# Swapping side chains on a nanobody against a bacterial isomerase

The most distinctive residue of this site is the target's very first, a methionine whose backbone pairs with the nanobody's CDR3. The target is bacterial 5-carboxymethyl-2-hydroxymuconate isomerase.

Target sequence: MPHFIIDCSQDILQQRSPDELMDTVYKAADETGLFAPNDIKVRLQPYQYYRLGTDKRSFLHVFGYIMEGRSKEQKANLSRQICIRLSELLADISFLSVNISDFETATYSNKALIHPENTDKDRHFGL

Starting nanobody: QVQLVETGGGLVQPGGSLKLSCAASGSSIRLYVMGWYRQAPGKQRELVATMYYNGLTDSEDSVKGRFTISRDNAKNTVYLQMNSLKPEDTAVYYCNAISDSEIYENYWGQGTQVTVSS

The two are predicted to dock like this:
Amino acid sequence: MPHFIIDCSQDILQQRSPDELMDTVYKAADETGLFAPNDIKVRLQPYQYYRLGTDKRSFLHVFGYIMEGRSKEQKANLSRQICIRLSELLADISFLSVNISDFETATYSNKALIHPENTDKDRHFGL
Amino acid sequence: QVQLVETGGGLVQPGGSLKLSCAASGSSIRLYVMGWYRQAPGKQRELVATMYYNGLTDSEDSVKGRFTISRDNAKNTVYLQMNSLKPEDTAVYYCNAISDSEIYENYWGQGTQVTVSS
């Protein structure tokens, strides 16, 4: 269930399309081998309004959220690979950064967890 | 409902070799990122080696070049070949299987003791 959220200044989209940016993040994450191929989710939100330092004009940050249980070294490699691939695409960007945060299993839920295979019937009305 | 069973631990002299096995049952190991961890007395558990979904492998710097993870899908078994063993490698070694699909799964074996001393 990995989620990667691209926040960026809107001017970035004049340089690279949303599809190209999202595909770059997707491929970088997939190439680590940490995730099953079809589990990676990437989305992009451009910001029209933002404030940076006096000489800074652009930013892109990737928030990576993955389930707990990976080592710090595995997470560090994930963030580094995403950052490297994006830096090749955006040579003149003012700020480029990536972080990886864990979901806690105790507080995480999804559709498969609330629709158990072992005893419960389909939840036609609870979807 | 995956069970992992480690075997192959034991006492070995410095410079020796051991091959650990992790036999899995209840699901195919191909569906998991497989790992070996170790825990020395008084230390936190640390990652030693990983087998990723795409067939890439990795190992911690302290064991790089000495330890190799491999798998045999037909036997549903993951291995850790440990060469050039040092006293610092003394620990309980654990097999781990993680799946981060729609249902999070994280399984551990009970561990096997490796002791390196003269």
């Amino acid at each position: 269930m990995p989620h990667f959220i691209i926040d960026c200044s809107q001017d970035i989209l004049q340089q690279r399309s949303p599809d190209e940016l999202m595909d770059t993040v997707y491929k970088a994450a997939d190439e680590t081998g940490l995730f099953a191929p079809n589990d990676i989710k990437v989305r992009l939100q451009p910001y029209q309004y933002y404030r940076l330092g006096t000489d800074k004009r652009s930013f892109l940050h990737v928030f990576g959220y993955i389930m707990e249980g990976r080592s710090k070294e595995q997470k560090a490699n994930l963030s580094r690979q995403i950052c490297i691939r994006l830096s090749e695409l955006l040579a003149d960007i003012s700020f480029l950064s990536v972080n990886i945060s864990d979901f806690e299993t105790a507080t995480y839920s999804n559709k498969a967890l609330i629709h158990p295979e072992n005893t419960d019937k389909d939840r036609h009305f609870g979807l | 409902q995956v069970q992992l069973v480690e075997t192959g631990g034991g006492l070995v002299q410095p410079g020796g070799s051991l091959k650990l096995s992790c036999a899995a049952s209840g699901s195919s190991i191909r569906l998991y990122v497989m790992g070996w961890y170790r825990q020395a007395p008084g230390k936190q558990r640390e990652l030693v080696a990983t087998m990723y979904y795409n067939g890439l492998t990795d190992s911690e710097d302290s064991v790089k070049g000495r330890f190799t993870i491999s798998r045999d899908n037909a036997k549903n078994t993951v291995y850790l070949q440990m060469n050039s063993l040092k006293p610092e490698d003394t620990a309980v070694y654990y097999c781990n299987a993680i799946s981060d699909s729609e249902i999070y799964e994280n399984y551990w074996g009970q561990g096997t003791q490796v002791t390196v001393s003269s």

All structures and binding effects here are inferred by computation, not observed. Numbering runs sequentially along each chain, without an antibody scheme. Every swap is on the binder, and each round builds on the reference, the best design so far.

## Round 1: N to F at position 54, Y to R at position 104

N54 in CDR2 hydrogen-bonds to the target's E31 backbone. Y104 in CDR3 rests against target M67 and T105 and bonds to the E68 backbone. The calculation strongly disfavors the pair. No reliable pose emerges, though phenylalanine cannot make asparagine's side-chain bond, which may contribute.

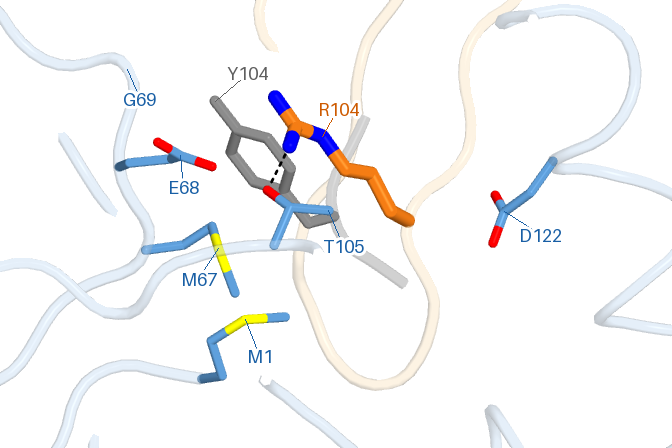
Y to R at position 104 near target M67, E68 and T105, with the old side chain gray, the new one orange and target residues blue. Only one of the repeated predictions is pictured each time, with dashes for its possible hydrogen bonds; the text follows the consensus of the predictions, so the two can differ.

## Round 2: Y to R at position 104

This time only the ring against target M67 and T105 is replaced. The swap is disfavored, and its placement is uncertain. Arginine alone apparently cannot stand in for tyrosine in this background.

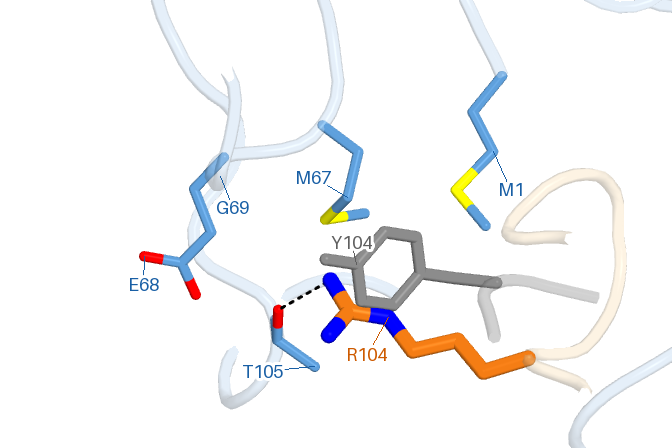
Y to R at position 104 beside target M67, E68 and G69.

## Round 3: I to P at position 98, S to D at position 101

In CDR3, I98 leans on target G69, while S101 grazes target M1 and D39. This variant is heavily disfavored. With no trustworthy pose, a proline-distorted loop and repulsion from D39 are only guesses.

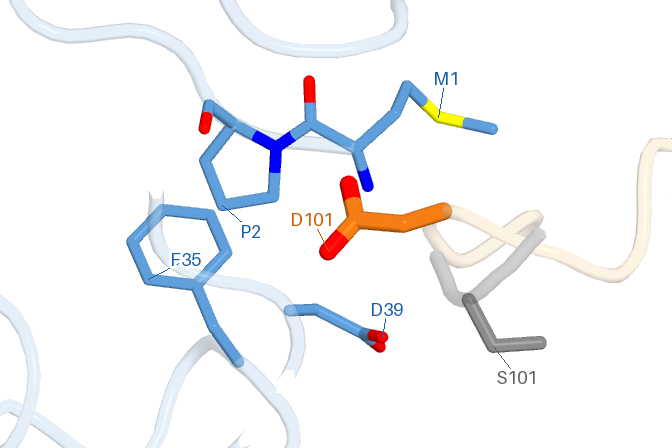
S to D at position 101, overlaid on the earlier pose near target M1 and D39.

## Round 4: Y to K at position 52, S to N at position 101

Y52 in CDR2 covers target G33 and L34, and S101 brushes target M1 and D39. The calculation disfavors these swaps by a wide margin and settles on no pose. Lysine may be a poor substitute for a flat ring, but neither swap is isolated.

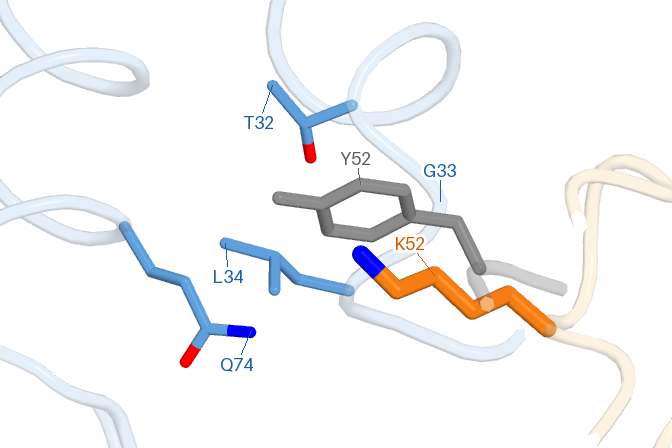
Y to K at position 52 near target G33 and L34.

## Round 5: Y to L at position 53, L to R at position 56

Y53 in CDR2 spreads over target G33 through A36, bonding backbone to backbone with G33. L56 hardly reaches target E31. The pair is favored and becomes the reference.

L53 keeps the backbone bond and contacts target F35, while R56 bonds to the target's T32 backbone. Either the compact leucine or arginine's long polar reach could explain the gain.

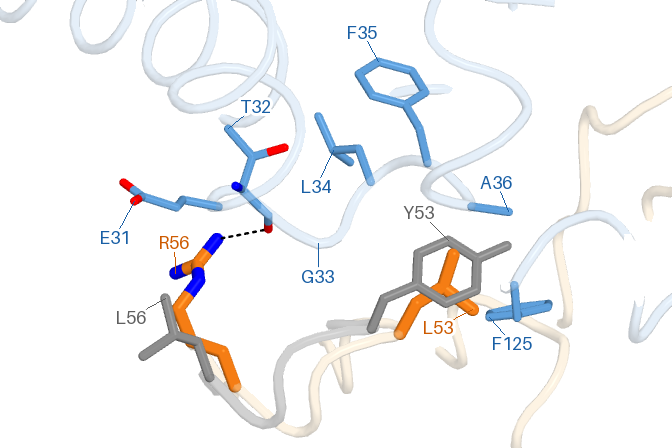
Y to L at position 53 and L to R at position 56 along target E31 to A36.

## Round 6: T to Y at position 50, I to R at position 98

T50 in CDR2 only skims target Q74, as I98 now does target G69 and R70. Together the swaps are strongly disfavored. Crowding by two larger side chains is plausible, but there is no dependable pose to check.

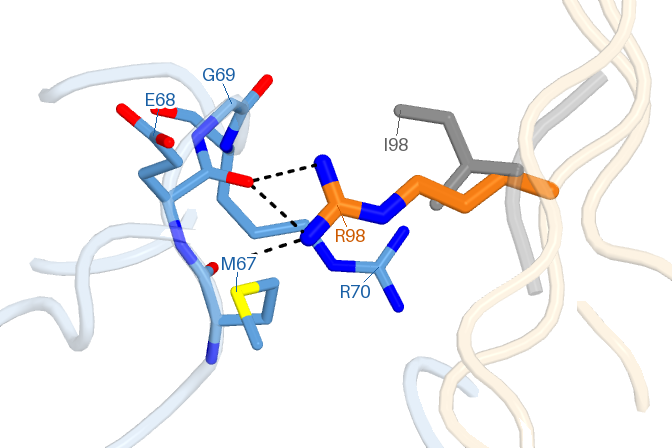
I to R at position 98 near target G69 and R70.

## Round 7: Y to F at position 52

The ring lying on target G33 and L34 loses its hydroxyl. The calculation is essentially indifferent, so the reference keeps Y52. Phenylalanine makes the same contacts, suggesting that the ring does the work.

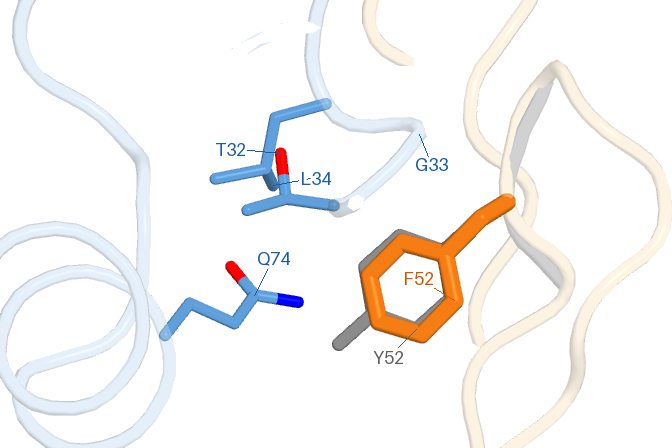
Y to F at position 52 beside target G33 and L34.

## Round 8: I to Y at position 98

I98 makes only glancing contact with target G69 and R70. Tyrosine is favored by the calculation and carried forward.

Y98 lies against both residues and hydrogen-bonds to the target's E68 backbone, while binder Y104 loses its own bond there. Glycine leaves the backbone exposed, which probably suits a flat ring with a polar tip.

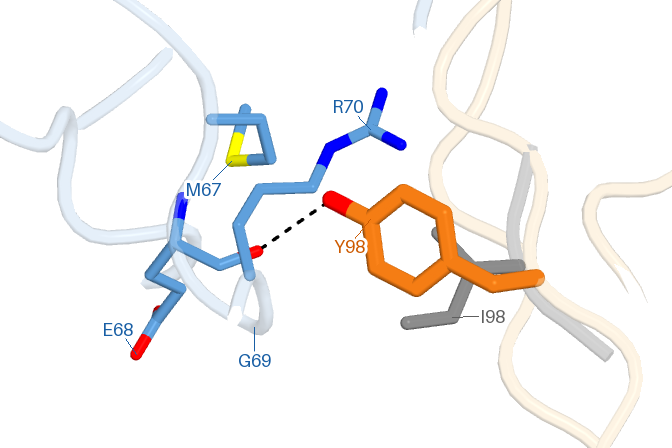
I to Y at position 98 along target M67 to R70.

## Round 9: Y to W at position 52, D to V at position 100

Y52 sits on target G33 and L34. D100 in CDR3 pairs backbones with target M1, touches M67 and forms a salt bridge with R70. The result is sharply disfavored, with no credible pose. Valine cannot keep the bridge and tryptophan may be too bulky, so either could be responsible.

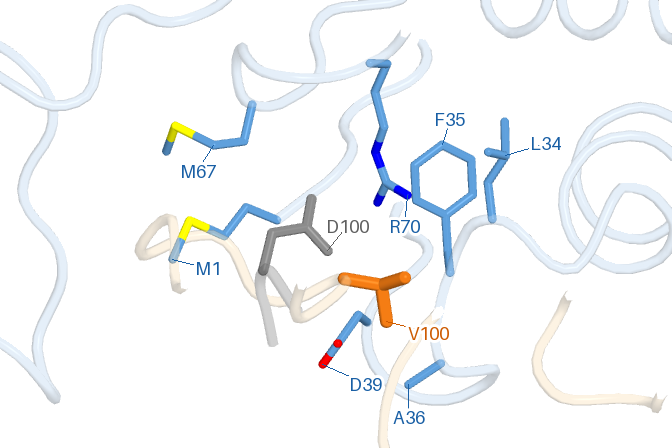
D to V at position 100, overlaid on the earlier pose near target M1, M67 and R70.

## Round 10: S to D at position 101, Y to Q at position 104

S101 now hydrogen-bonds to target D39, and Y104 rests on target M67 and T105. The calculation disfavors the combination.

D101 forms a salt bridge with target K121, and Q104 bonds to target T105 and the E68 backbone. However, D101 also presses against the acidic D39, and binder Y98 loses contact with target G69. Those costs may outweigh the gains.

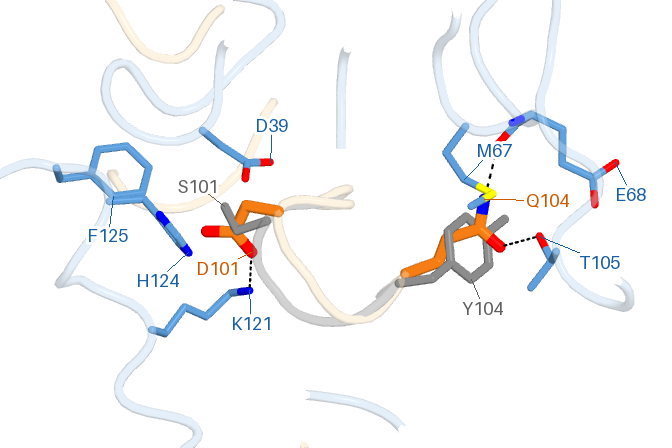
S to D at position 101 and Y to Q at position 104 near target D39, K121, M67 and T105.

## Round 11: V to E at position 33

V33 in CDR1 makes a nonpolar contact with target L34. Glutamate is strongly disfavored, even though it gains a salt bridge to target R70 and a hydrogen bond to Q74. Stripping water from a charge and giving up hydrophobic packing probably cost more than those bonds repay.

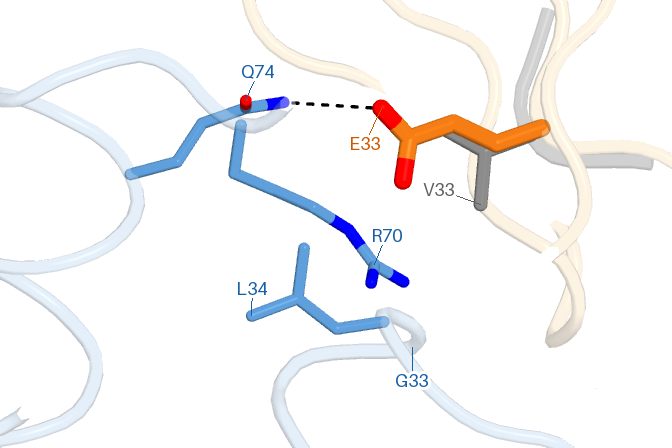
V to E at position 33 near target L34, R70 and Q74.

## Round 12: Y to I at position 98, S to D at position 99

Y98 engages target E68 through R70, while its neighbor S99 has no lasting contact. The calculation heavily disfavors this pair.

I98 retains the packing without the hydrogen bond. D99 lands near target D39, which loses its bond to binder S101. Charge repulsion likely compounds the loss of tyrosine.

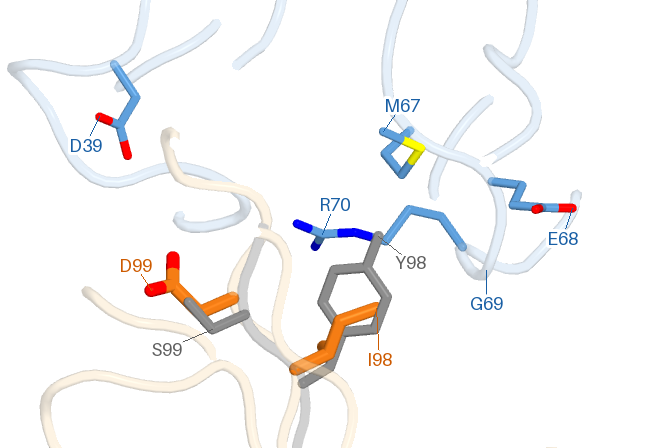
Y to I at position 98 and S to D at position 99 near target D39, E68 and R70.

## Round 13: N to D at position 54, Y to V at position 98

N54 and Y98 both bond to the target's backbone, at E31 and E68 respectively. Replacing them is greatly disfavored and leaves the pose unresolved. Neither new side chain normally donates a hydrogen bond, which could be why.

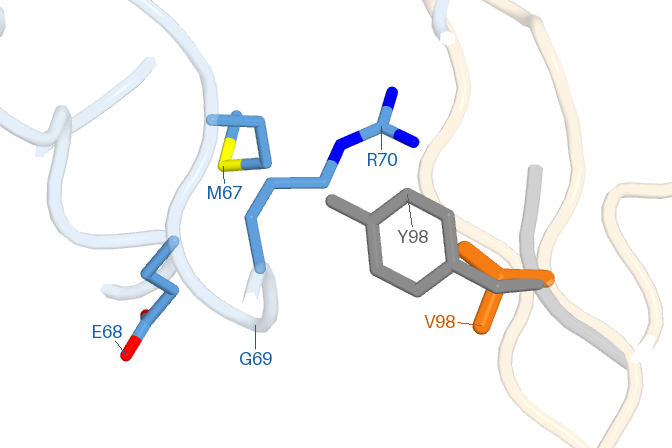
Y to V at position 98, overlaid on the earlier pose along target M67 to R70.

## Round 14: I to G at position 103, Y to R at position 104

In CDR3, I103 contacts target L113, and Y104 covers target M67 and T105. The calculation favors the pair, making it the new reference.

G103 keeps little contact, but R104 lies along target M67, E68 and T105 and bonds to the E68 backbone. Binder Y32 gains a bond to target K121, while binder E102 loses one to target N110. The same arginine is disfavored in round 2, so context seems to matter. Glycine may let the loop adjust, or earlier swaps such as Y98 may accommodate it.

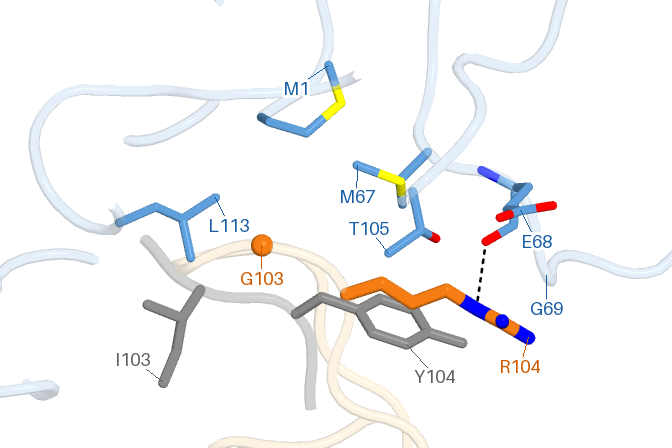
I to G at position 103 and Y to R at position 104 near target M67, E68, T105 and L113.

## Round 15: L to Y at position 53, R to F at position 104

L53 now touches target F35 and F125, and R104 holds the target's E68 backbone. The two aromatics are strongly disfavored.

The pose shifts, with Y53 spanning target G33 through P37 and F104 packing without the hydrogen bond. Binder R30 loses its salt bridge to target D122, and binder L31 leaves target K121 and F125. This loss of CDR1 contact may be the main cost.

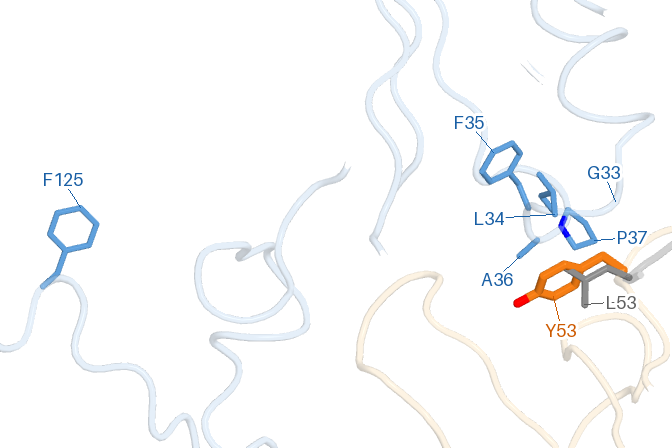
L to Y at position 53 near target G33 to P37 and F125.

## Round 16: L to H at position 53

Only the leucine against target F35 and F125 changes. Histidine is disfavored by a large margin. Like tyrosine, it spreads along target G33 through A36, and the same CDR1 contacts vanish. A ring here seems to draw the binder away from the target's F125 patch.

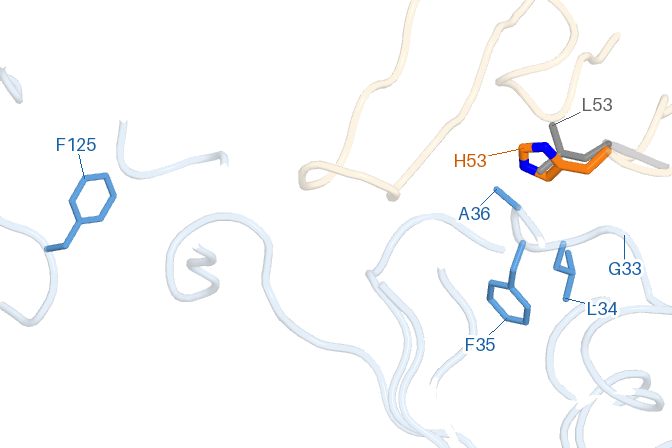
L to H at position 53 near target G33 to A36 and F125.

## The resulting design

The round 14 design is the best overall, strongly favored over the start and with a confidently predicted interface. It carries L53, R56, Y98, G103 and R104.

Final sequence: QVQLVETGGGLVQPGGSLKLSCAASGSSIRLYVMGWYRQAPGKQRELVATMYLNGRTDSEDSVKGRFTISRDNAKNTVYLQMNSLKPEDTAVYYCNAYSDSEGRENYWGQGTQVTVSS

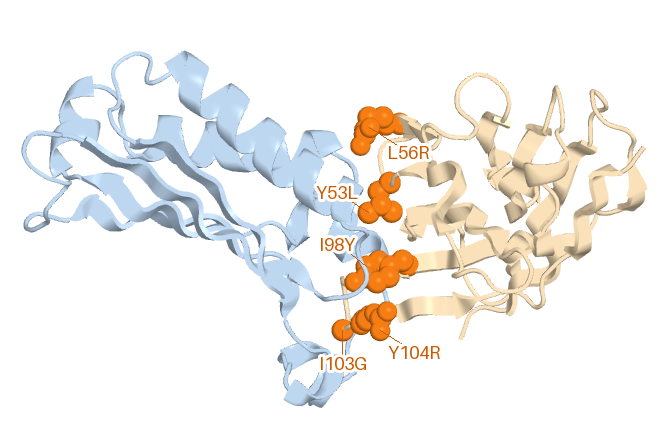
The final complex, with the target pale blue, the binder pale orange and side chains that differ from the start as orange spheres.

## What this target wants from a binder

The predictions favor hydrogen bonds to exposed loop backbone, supported by close packing. Along target E31 to F35, that means a nonpolar V33, a tyrosine or phenylalanine at 52, leucine at 53, and donors such as N54 and R56. Along target M67 to R70, it means Y98, an acidic D100, and R104, which is favored only in the later background with G103. Binder R30, L31, Y32, E102 and E105 hold the target's K121 to F125 stretch.

The predictions argue against glutamate at 33 and rings at 53. Less certainly, since these come only in pairs, they disfavor acids at 99 or 101 near target D39. An added salt bridge is no guarantee of better predicted binding.